# Antibody substitutions against a toxin-antitoxin translational repressor

The target is the cytotoxic translational repressor of a toxin-antitoxin stability system.

Target sequence: MNEVVYTRKAAKQLRRIQPVDSKAIRNECNKLTGMPNCSNVKALTNHEYQYRLRVGNFRVFFNFDGAICIVTIEEVKKRDERTY

Starting antibody Fv, numbered sequentially along each chain: VH: DVQLQESGPSLVKPSQTLSLTCSVTGDFFINVILSWIRKFPGNRLEYMGYVSSSGSTNYNPSLKSRISITRDTSKNQYYLDLNSVTTEDTATYYCANLVEGYWGQGTLVTVSA VL: DIVLTQSPATLSVTPGNSVSLSCRASQSVGRSLHWYQQKSHESPRLLIKAATIRMSGIPSRFSGSGSGTDFTLSINSVETEDFGMYFCQQRNSRPITFGGGTKLEIK

Folding the sequences together gives this model.
């Protein structure tokens, strides 16, 4: 099982998000202890982060280092610039 | 800002246990990974291990039988115990958050009779 | 353990010139290779994570490249504040390991 850790940047982003959404995001991030076998995860190409997790209208960007069993939550962003 | 500061004795006798504390102050962390790294004379760095906020540990196999890394979340302190030291354990000891890239200032520990 | 071999061990440079520092891994580490700077009397400072990603606050003259086994840290137009030790670190395989370092010094 992997440790899921948050950067200071990601933690600050979560604190600015409404509590119900922030809790939903943290609950979904806890499932990343199961990487690489996780649903709702997309591998990113040509991007500074390796992966993205979708949680409702939010996108969670993370890196996974399976050899040391760490998933690092790097950013949490709302997808609202290009919605349909 | 986050600050990390190592503390403990600067001189330890062979065969004793080296015990150090890392105190963390500043911004609140969620799910911290706290690591210990040491730098030997000659600038060689060695990863010693980490403890997570959940209490999970990851140790360098080269130290496996001698090392213990623990934490006290109520004090925001992290501890390194290295048993049965020899003069080869003389080094500058750092605590670090390797995820964020923050390191303490380091503390030199000399192992000498 | 994955051995990281840094070369050269010492690099003398006149300020204003550009340099490249090499880190070679004994086996593939993917992109899980990180670069640190340690100036005299200071703690190590993370410069580049994941081979290519410059940390916030790091001058743009620093850049990283490579993947797999061969990695490079480039410093464009070296400044006097850049002198010190540079270390690479891998987090691909347990345990985390560091390279032996490159000393960047004034020529």
């Amino acid at each position: 099982m992997n440790e899921v850790v948050y950067t200071r940047k990601a933690a600050k982003q979560l604190r600015r998000i409404q509590p119900v959404d922030s809790k939903a995001i943290r609950n979904e991030c806890n499932k990343l202890t199961g990487m690489p076998n996780c649903s709702n995860v997309k591998a990113l190409t040509n991007h500074e982060y390796q992966y993205r997790l979708r949680v409702g209208n939010f996108r969670v960007f993370f890196n996974f280092d399976g050899a040391i069993c760490i998933v690092t939550i790097e950013e949490v962003k709302k997808r609202d610039e290009r919605t349909y | 800002d986050v600050q990390l500061q190592e503390s403990g004795p600067s001189l330890v006798k062979p065969s004793q246990t080296l015990s150090l504390t890392c105190s963390v102050t500043g911004d609140f962390f969620i799910n911290v990974i706290l690591s210990w790294i040491r730098k030997f004379p000659g600038n060689r760095l060695e990863y010693m291990g980490y403890v997570s906020s959940s209490g999970s540990t990851n140790y360098n196999p080269s130290l496996k039988s001698r090392i213990s890394i623990t934490r006290d979340t109520s004090k925001n302190q992290y501890y390194l115990d290295l048993n049965s030291v020899t003069t080869e354990d003389t080094a500058t000891y750092y605590c670090a958050n390797l995820v964020e890239g923050y390191w303490g200032q380091g503390t030199l520990v000399t192992v000498s009779a | 353990d994955i051995v990281l071999t840094q070369s050269p061990a010492t690099l003398s440079v006149t300020p204003g010139n550009s340099v490249s520092l090499s880190c070679r891994a004994s086996q593939s580490v993917g992109r899980s290779l990180h670069w640190y700077q340690q100036k005299s009397h200071e703690s190590p400072r993370l410069l580049i994570k994941a081979a290519t990603i410059r940390m916030s606050g790091i001058p743009s003259r620093f850049s990283g490249s490579g993947s797999g086994t061969d990695f490079t840290l480039s410093i464009n137009s070296v400044e006097t504040e850049d002198f010190g030790m540079y270390f690479c670190q891998q987090r691909n395989s347990r345990p985390i390991t560091f390279g032996g370092g490159t000393k960047l010094e004034i020529k």

All structures and changes in binding described here come from computation, not from experiment.

## Light-chain isoleucine 96 to leucine

The first candidate changes light-chain isoleucine 96 to leucine in CDR-L3, where the isoleucine rests against target Ile68. Predicted binding is stronger, and this candidate becomes the incumbent.

Leu96 keeps the contact, and heavy-chain Tyr47 now meets target Ile68 too. Light-chain Arg91 gains a backbone hydrogen bond with target Gly66, while heavy-chain Asn31 loses its bond to the backbone of target Val4. Leucine is as hydrophobic as isoleucine but branches farther from the backbone, which may let this target loop settle better between the antibody chains.

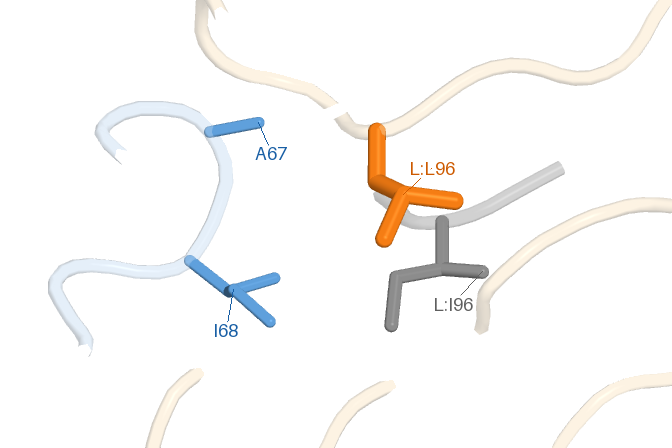
Light-chain isoleucine 96 to leucine beside target Ala67 and Ile68, with the old side chain gray, the new one orange and target residues blue. Here and below, any dashes link polar atoms that lie close in one sampled model; the text counts only contacts that most of the models share.

## Light-chain arginine 94 to serine

Arg94, also in CDR-L3, lies against target Ala67. With serine in its place, the candidate ranks about level with the incumbent and is not kept.

Ser94 only grazes Ala67. Elsewhere, heavy-chain Ile33 reaches target Glu3, and light-chain Ser32 hydrogen-bonds to target Asp65. An alanine side chain offers arginine no charge to pair with, so the lost contact is probably worth little.

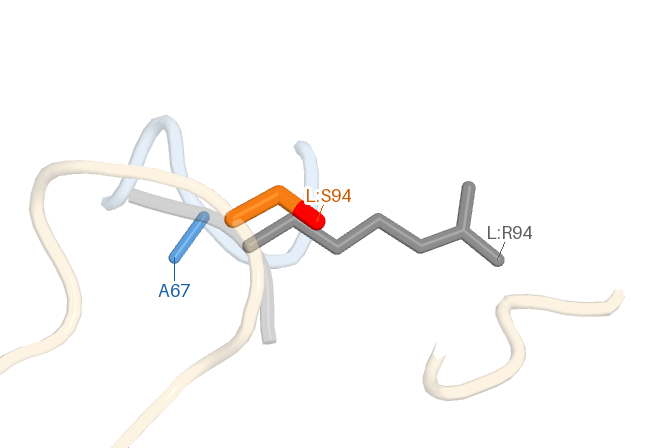
Light-chain arginine 94 to serine, shown with target Ala67.

## Light-chain arginine 31 to asparagine

In CDR-L1, Arg31 hydrogen-bonds to the backbone of target Leu44 and His47. Replacing it with asparagine is expected to hurt, so the arginine stays.

Asn31 makes only a faint contact with target Gln50, and a gained contact between heavy-chain Ile33 and target Glu3 does not compensate. Arginine can offer hydrogen bonds to backbone carbonyls from the end of a long side chain. Asparagine is also a donor, but seems too short to reach them.

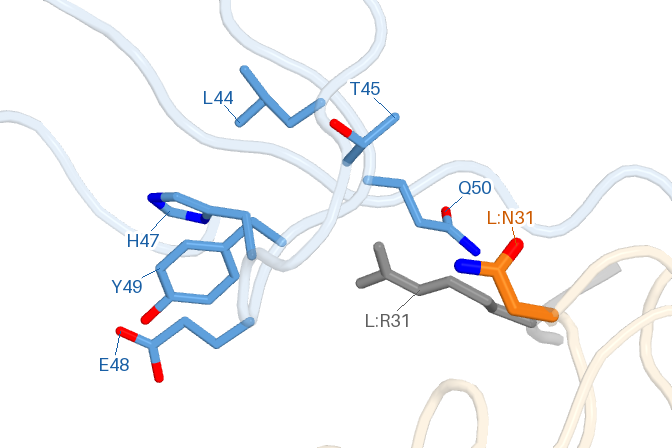
Light-chain arginine 31 to asparagine, with the target loop from Leu44 to Gln50.

## Light-chain serine 93 to lysine

Ser93 in CDR-L3 just brushes target Ala67. Substituting lysine leaves predicted binding essentially unchanged, and the incumbent stands.

Lys93 skims target Gly66 and Ala67 without forming a salt bridge. The position appears to have room for a longer side chain, but the added charge finds no partner.

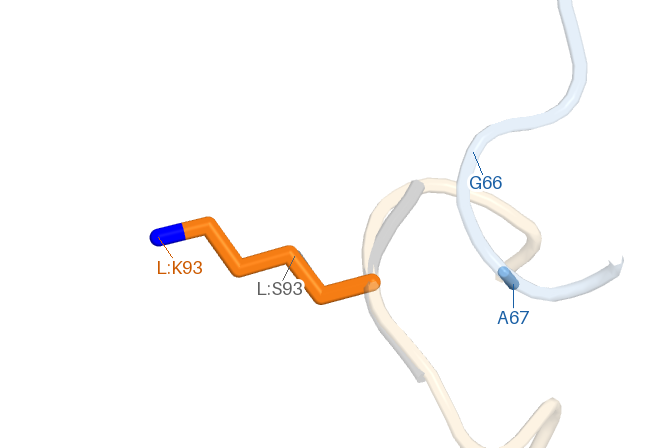
Light-chain serine 93 to lysine, near target Gly66 and Ala67.

## Light-chain asparagine 92 to isoleucine

Asn92 in CDR-L3 shares a backbone-to-backbone hydrogen bond with target Ala67. The isoleucine candidate comes out even in the prediction and is set aside.

Ile92 lacks that bond and has only glancing contact with target Gly66 and Ala67. Since the bond involves no side-chain atoms, its loss suggests a small shift in the loop, apparently at little net cost.

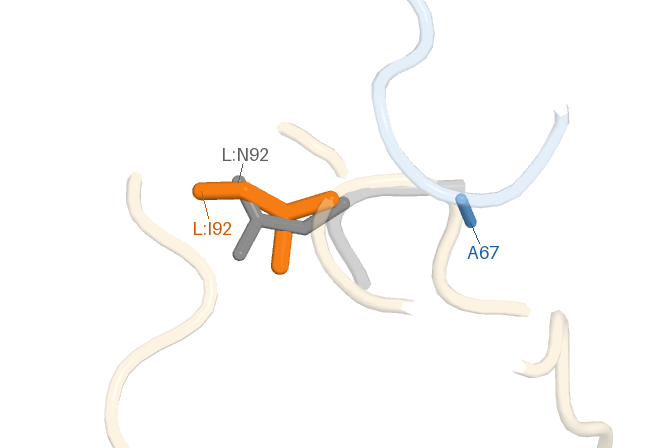
Light-chain asparagine 92 to isoleucine, next to target Ala67.

## Light-chain serine 93 to isoleucine

This candidate returns to Ser93, with its marginal contact to target Ala67, and substitutes isoleucine. The change is expected to enhance affinity and joins Leu96 in the incumbent.

Ile93 itself still hardly meets Ala67. The gains are elsewhere: light-chain Arg31 bonds to the backbone of target Tyr49, light-chain Ser32 bonds to target Asp65, and heavy-chain Ile33 contacts target Glu3. The last two also appeared with Ser94, without benefit. A beta-branched side chain may restrain CDR-L3 in a way that serine and lysine do not, but the local contacts do not explain the result.

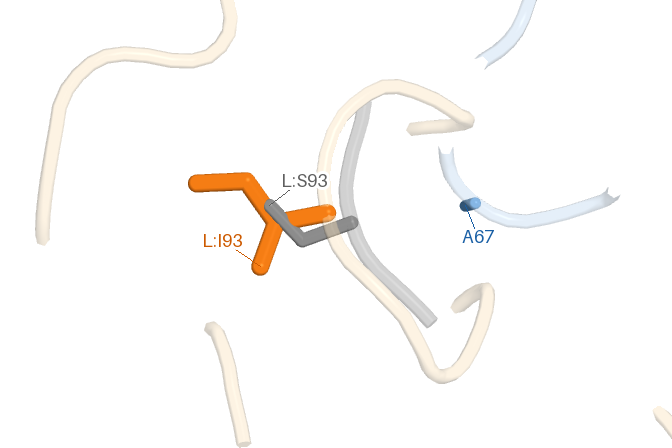
Light-chain serine 93 to isoleucine, beside target Ala67.

## Heavy-chain asparagines 31 and 58 to tryptophan, light-chain arginine 31 to serine

Three substitutions arrive together. Heavy-chain Asn31 in CDR-H1 touches target Val5, and heavy-chain Asn58 in CDR-H2 touches target Ile68. Light-chain Arg31 bonds to the backbone of target His47 and Tyr49 and lies along Gln50. Predicted binding is far weaker, and none of the substitutions is kept.

Trp31 scarcely reaches Val5, while Trp58 and Ser31 have no lasting contact with the target. Heavy-chain Ile33 loses target Glu3 and Val5, and heavy-chain Ser52 no longer rests against Glu3, although heavy-chain Val99 gains target Thr72. Losing the arginine probably contributes, as it did earlier, and the bulky tryptophans may disturb the fit. Their shares cannot be separated.

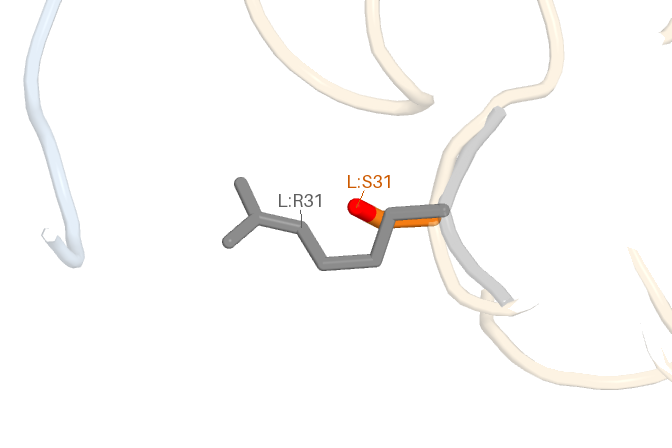
Light-chain arginine 31 to serine, with the old binder overlaid on the new pose and no target residue near enough to draw.

## Heavy-chain valine 32 to serine

Val32 in CDR-H1 has no persistent contact with the target. Changing it to serine is expected neither to help nor to hurt, and valine is retained.

Ser32 also stays clear of the target. A salt bridge appears between heavy-chain Asp27 and target Arg8, but brings no evident advantage.

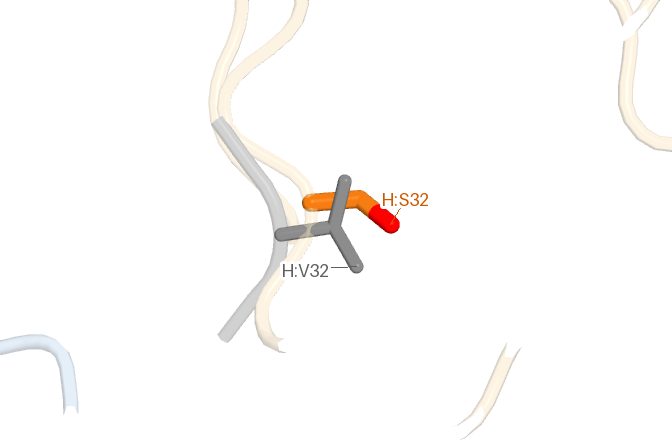
Heavy-chain valine 32 to serine, with no target residue within drawing range.

## Light-chain serine 32 to glycine

Ser32 in CDR-L1 hydrogen-bonds to target Asp65. The glycine candidate ranks about the same as the incumbent and does not replace it.

Gly32 makes no stable contact. On the heavy chain, Ile33 and Ser56 lose target Glu3 and Asn58 loses target Ile68, while Asp27 pairs with target Arg8 and Val99 meets target Thr72. Either these changes offset one another or the serine's hydrogen bond adds little.

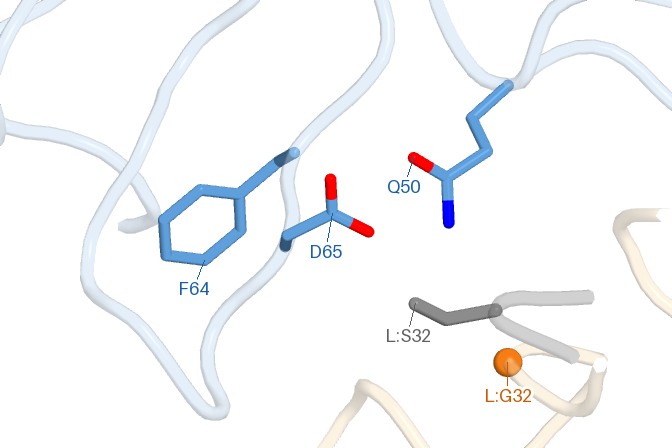
Light-chain serine 32 to glycine, with target Gln50, Phe64 and Asp65.

## Heavy-chain phenylalanine 29 to tyrosine

Phe29 in CDR-H1 leans against target Arg8. With tyrosine, predicted binding hardly moves, so the incumbent is unchanged.

Tyr29 contacts target Ala11 instead, and heavy-chain Asn31 loses touch with target Val5. The ring seems to trade one modest contact for another, with no hydrogen bond to the target from its new hydroxyl.

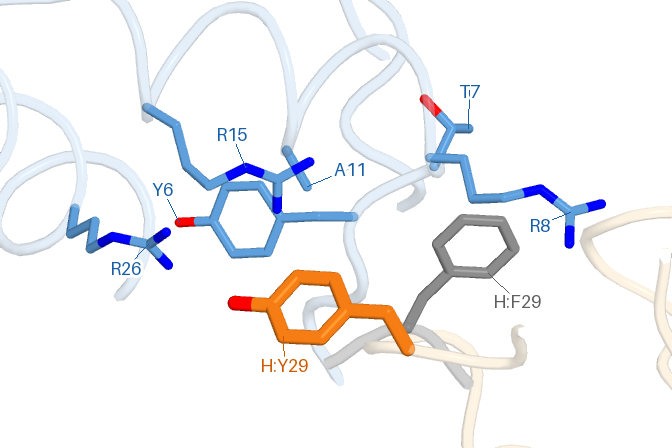
Heavy-chain phenylalanine 29 to tyrosine, with target residues including Tyr6, Thr7, Arg8 and Ala11.

## Heavy-chain isoleucine 33 to valine and leucine 34 to tryptophan, light-chain arginine 94 to serine

In CDR-H1, Ile33 contacts target Glu3, Val5 and Ile70, while Leu34 makes no regular contact with the target. Light-chain Arg94 lies against target Ala67. With all three replaced, the candidate comes out ahead in the prediction and becomes the incumbent.

Val33 keeps only Ile70, Trp34 remains away from the target, and Ser94 just grazes Ala67. Heavy-chain Asn31 also loses target Val5, so the contacts do not account for the gain. Ser94 alone was neutral in an earlier background, which hints at the heavy-chain pair. Tryptophan might support CDR-H1 from within the domain, but neither heavy-chain substitution is tested alone.

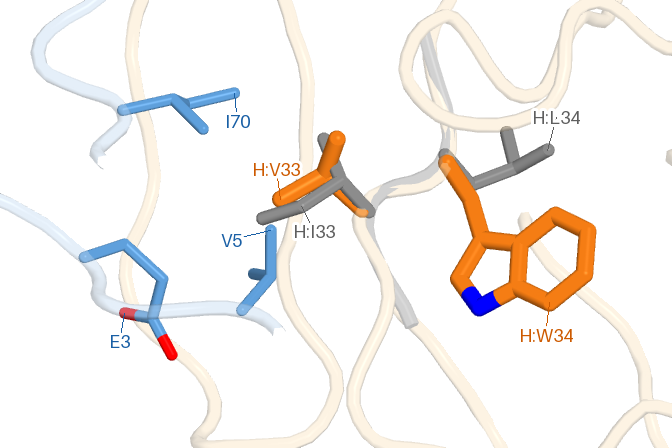
Heavy-chain isoleucine 33 to valine and leucine 34 to tryptophan, with target Glu3, Val5 and Ile70.

## Heavy-chain phenylalanine 28 to serine

Phe28 in CDR-H1 does not engage the target consistently. Serine here makes no clear difference to predicted affinity and is not carried forward.

Ser28 is equally uninvolved, and light-chain Arg31 loses its contact with target Gln50. The aromatic ring appears to contribute little to the interface.

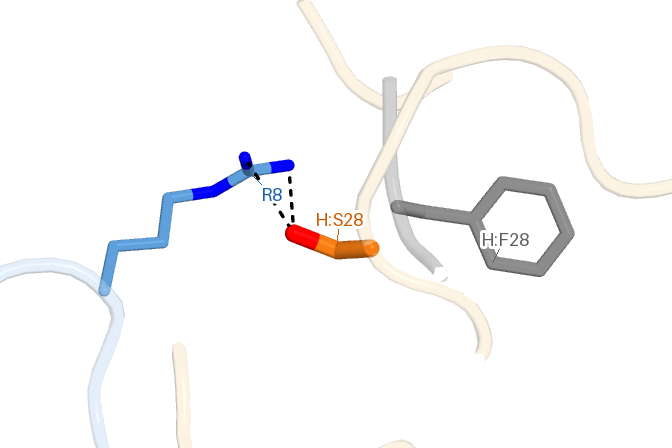
Heavy-chain phenylalanine 28 to serine, shown with target Arg8.

## Heavy-chain valine 33 to serine

Val33 sits against target Ile70. Changing it to serine is expected to reduce affinity, so valine remains.

Ser33 only skims target Glu3 and Ile70. In CDR-H2, Ser54 and Ser56 lose their hydrogen bonds to Glu3, and Ser52 no longer lies against it. A new bond from heavy-chain Ser53 to Glu3 and a contact between heavy-chain Phe29 and target Arg8 do not make up the difference. Isoleucine and valine both cover Ile70 with nonpolar surface, which a small polar serine probably cannot supply.

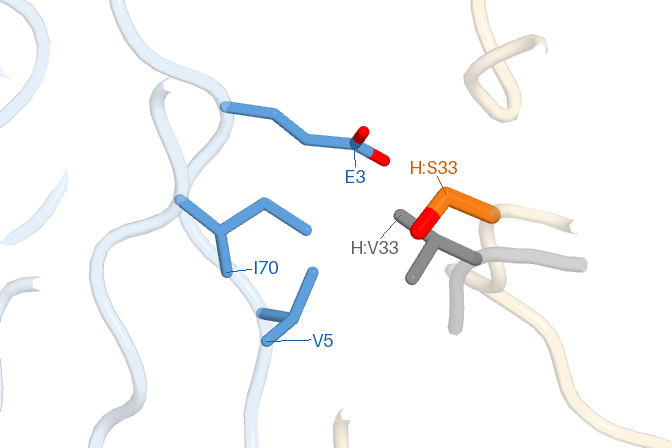
Heavy-chain valine 33 to serine, facing target Glu3, Val5 and Ile70.

## Heavy-chain serine 56 to tyrosine, light-chain serine 32 to asparagine and arginine 91 to serine

Heavy-chain Ser56 hydrogen-bonds to target Glu3, and light-chain Ser32 to target Asp65. Light-chain Arg91 lies against Asp65 and forms a salt bridge with it, while its backbone bonds to target Gly66 and Ala67. The triple substitution ranks lower, and the incumbent holds.

Tyr56 touches Glu3 without the hydrogen bond, and Asn32 bonds instead to target Gln50 and the backbone of Phe64. Ser91 keeps the backbone bonds and hydrogen-bonds to Asp65, but cannot form a salt bridge. Light-chain Arg31 loses its bond to the backbone of target Glu48, while heavy-chain Glu100 gains target Thr7. The missing charge pair is a plausible cause, since the Gly32 candidate lost both serine bonds without penalty, but it is not isolated.

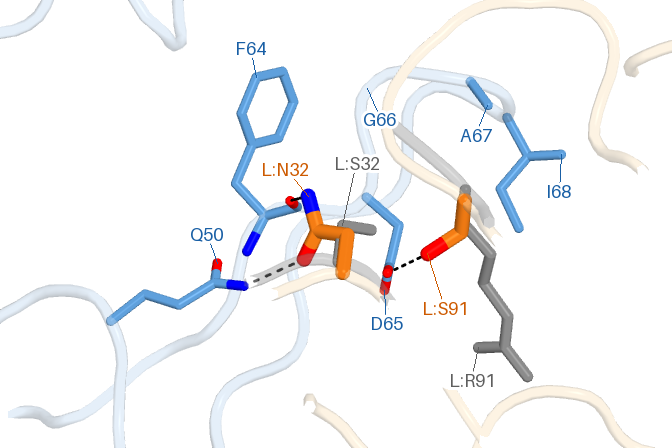
Light-chain arginine 91 to serine and serine 32 to asparagine, with target Gln50 and Phe64 through Ile68.

## Heavy-chain serine 54 to phenylalanine and asparagine 58 to aspartate, light-chain serine 94 to threonine

In CDR-H2, Ser54 hydrogen-bonds to target Glu3 and Asn58 rests against target Ile68. Light-chain Ser94 is in slight contact with target Ala67. Together, the substitutions put the candidate far behind in the prediction, and all are dropped.

Phe54 only brushes Glu3, and Asp58 only brushes Ala67 and Ile68. Thr94 gains a hydrogen bond to the Ala67 backbone. The likely costs are removing a donor from a carboxylate and placing a charge beside a hydrophobic loop, though either could dominate.

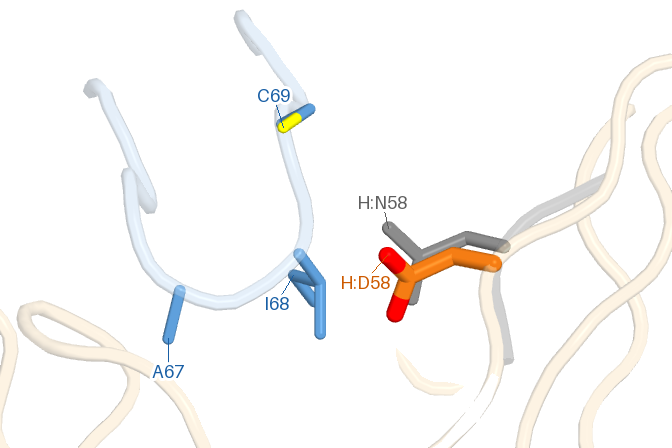
Heavy-chain asparagine 58 to aspartate, with target Ala67, Ile68 and Cys69.

## Light-chain arginine 31 to threonine

Arg31 now bonds to the backbone of target Leu44, His47, Glu48 and Tyr49, and lies along Gln50. Predicted binding is weaker with threonine, and the incumbent is retained.

Thr31 has no sustained contact with the target, and light-chain Ser32 loses its bond to target Asp65. As with asparagine and serine, the side chain seems too short to reach the loop.

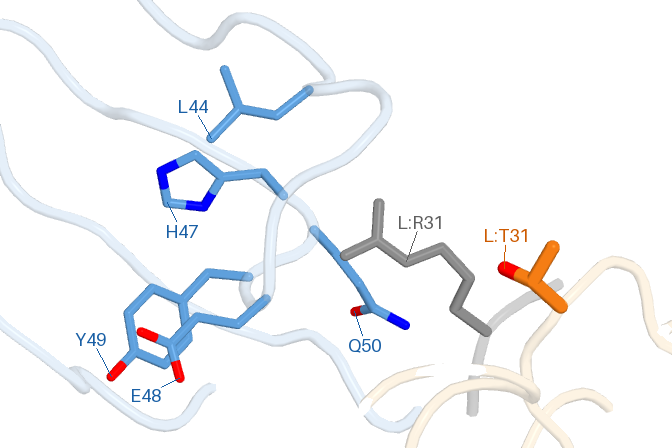
Light-chain arginine 31 to threonine, with target Leu44 and His47 through Gln50.

## The resulting design

The best design carries heavy-chain Val33 and Trp34 with light-chain Ile93, Ser94 and Leu96. It ranks far higher than the start, and its predicted interface is of moderate confidence.

Final sequence: VH: DVQLQESGPSLVKPSQTLSLTCSVTGDFFINVVWSWIRKFPGNRLEYMGYVSSSGSTNYNPSLKSRISITRDTSKNQYYLDLNSVTTEDTATYYCANLVEGYWGQGTLVTVSA VL: DIVLTQSPATLSVTPGNSVSLSCRASQSVGRSLHWYQQKSHESPRLLIKAATIRMSGIPSRFSGSGSGTDFTLSINSVETEDFGMYFCQQRNISPLTFGGGTKLEIK

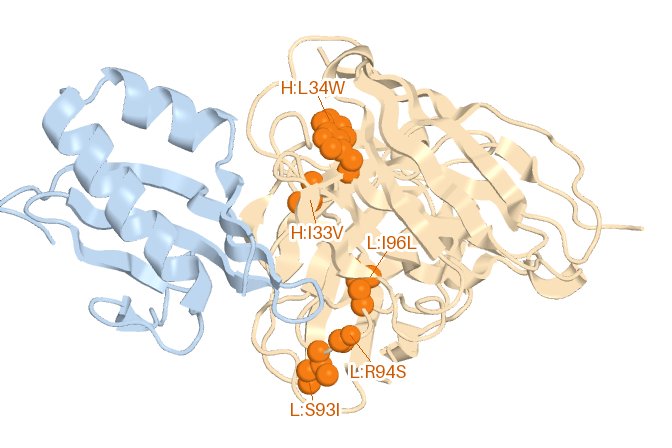
The final complex, with the target pale blue, the binder pale orange and side chains that differ from the start as orange spheres.

## What the target wants from a binder

The predictions favor nonpolar cover for target Ile68 and Ile70. Light-chain Leu96 and heavy-chain Tyr47, Tyr50 and Asn58 surround Ile68, while heavy-chain Tyr50 and a branched hydrophobic residue at heavy-chain position 33 meet Ile70. Isoleucine at light-chain position 93 is also favored, apparently indirectly.

Among polar contacts, the clearest preference is for arginine at light-chain position 31, reaching the backbone of target Leu44 and His47 through Tyr49. With less certainty, the predictions favor light-chain Arg91 against target Asp65 and small hydroxyl side chains at heavy-chain positions 52, 54 and 56 around target Glu3. Salt bridges from heavy-chain Asp27 to target Arg8 and from light-chain Lys49 to target Glu74 are present, but neither position is varied.

Heavy-chain positions 28, 29 and 32 and light-chain positions 32, 92 and 94 tolerate the single substitutions tried. The predictions argue against shortening light-chain Arg31 or putting serine at heavy-chain position 33. On the evidence of combined substitutions only, they also discourage removing the charge at light-chain position 91, adding aromatic bulk at heavy-chain positions 31, 54, 56 or 58, and placing an acid beside target Ile68.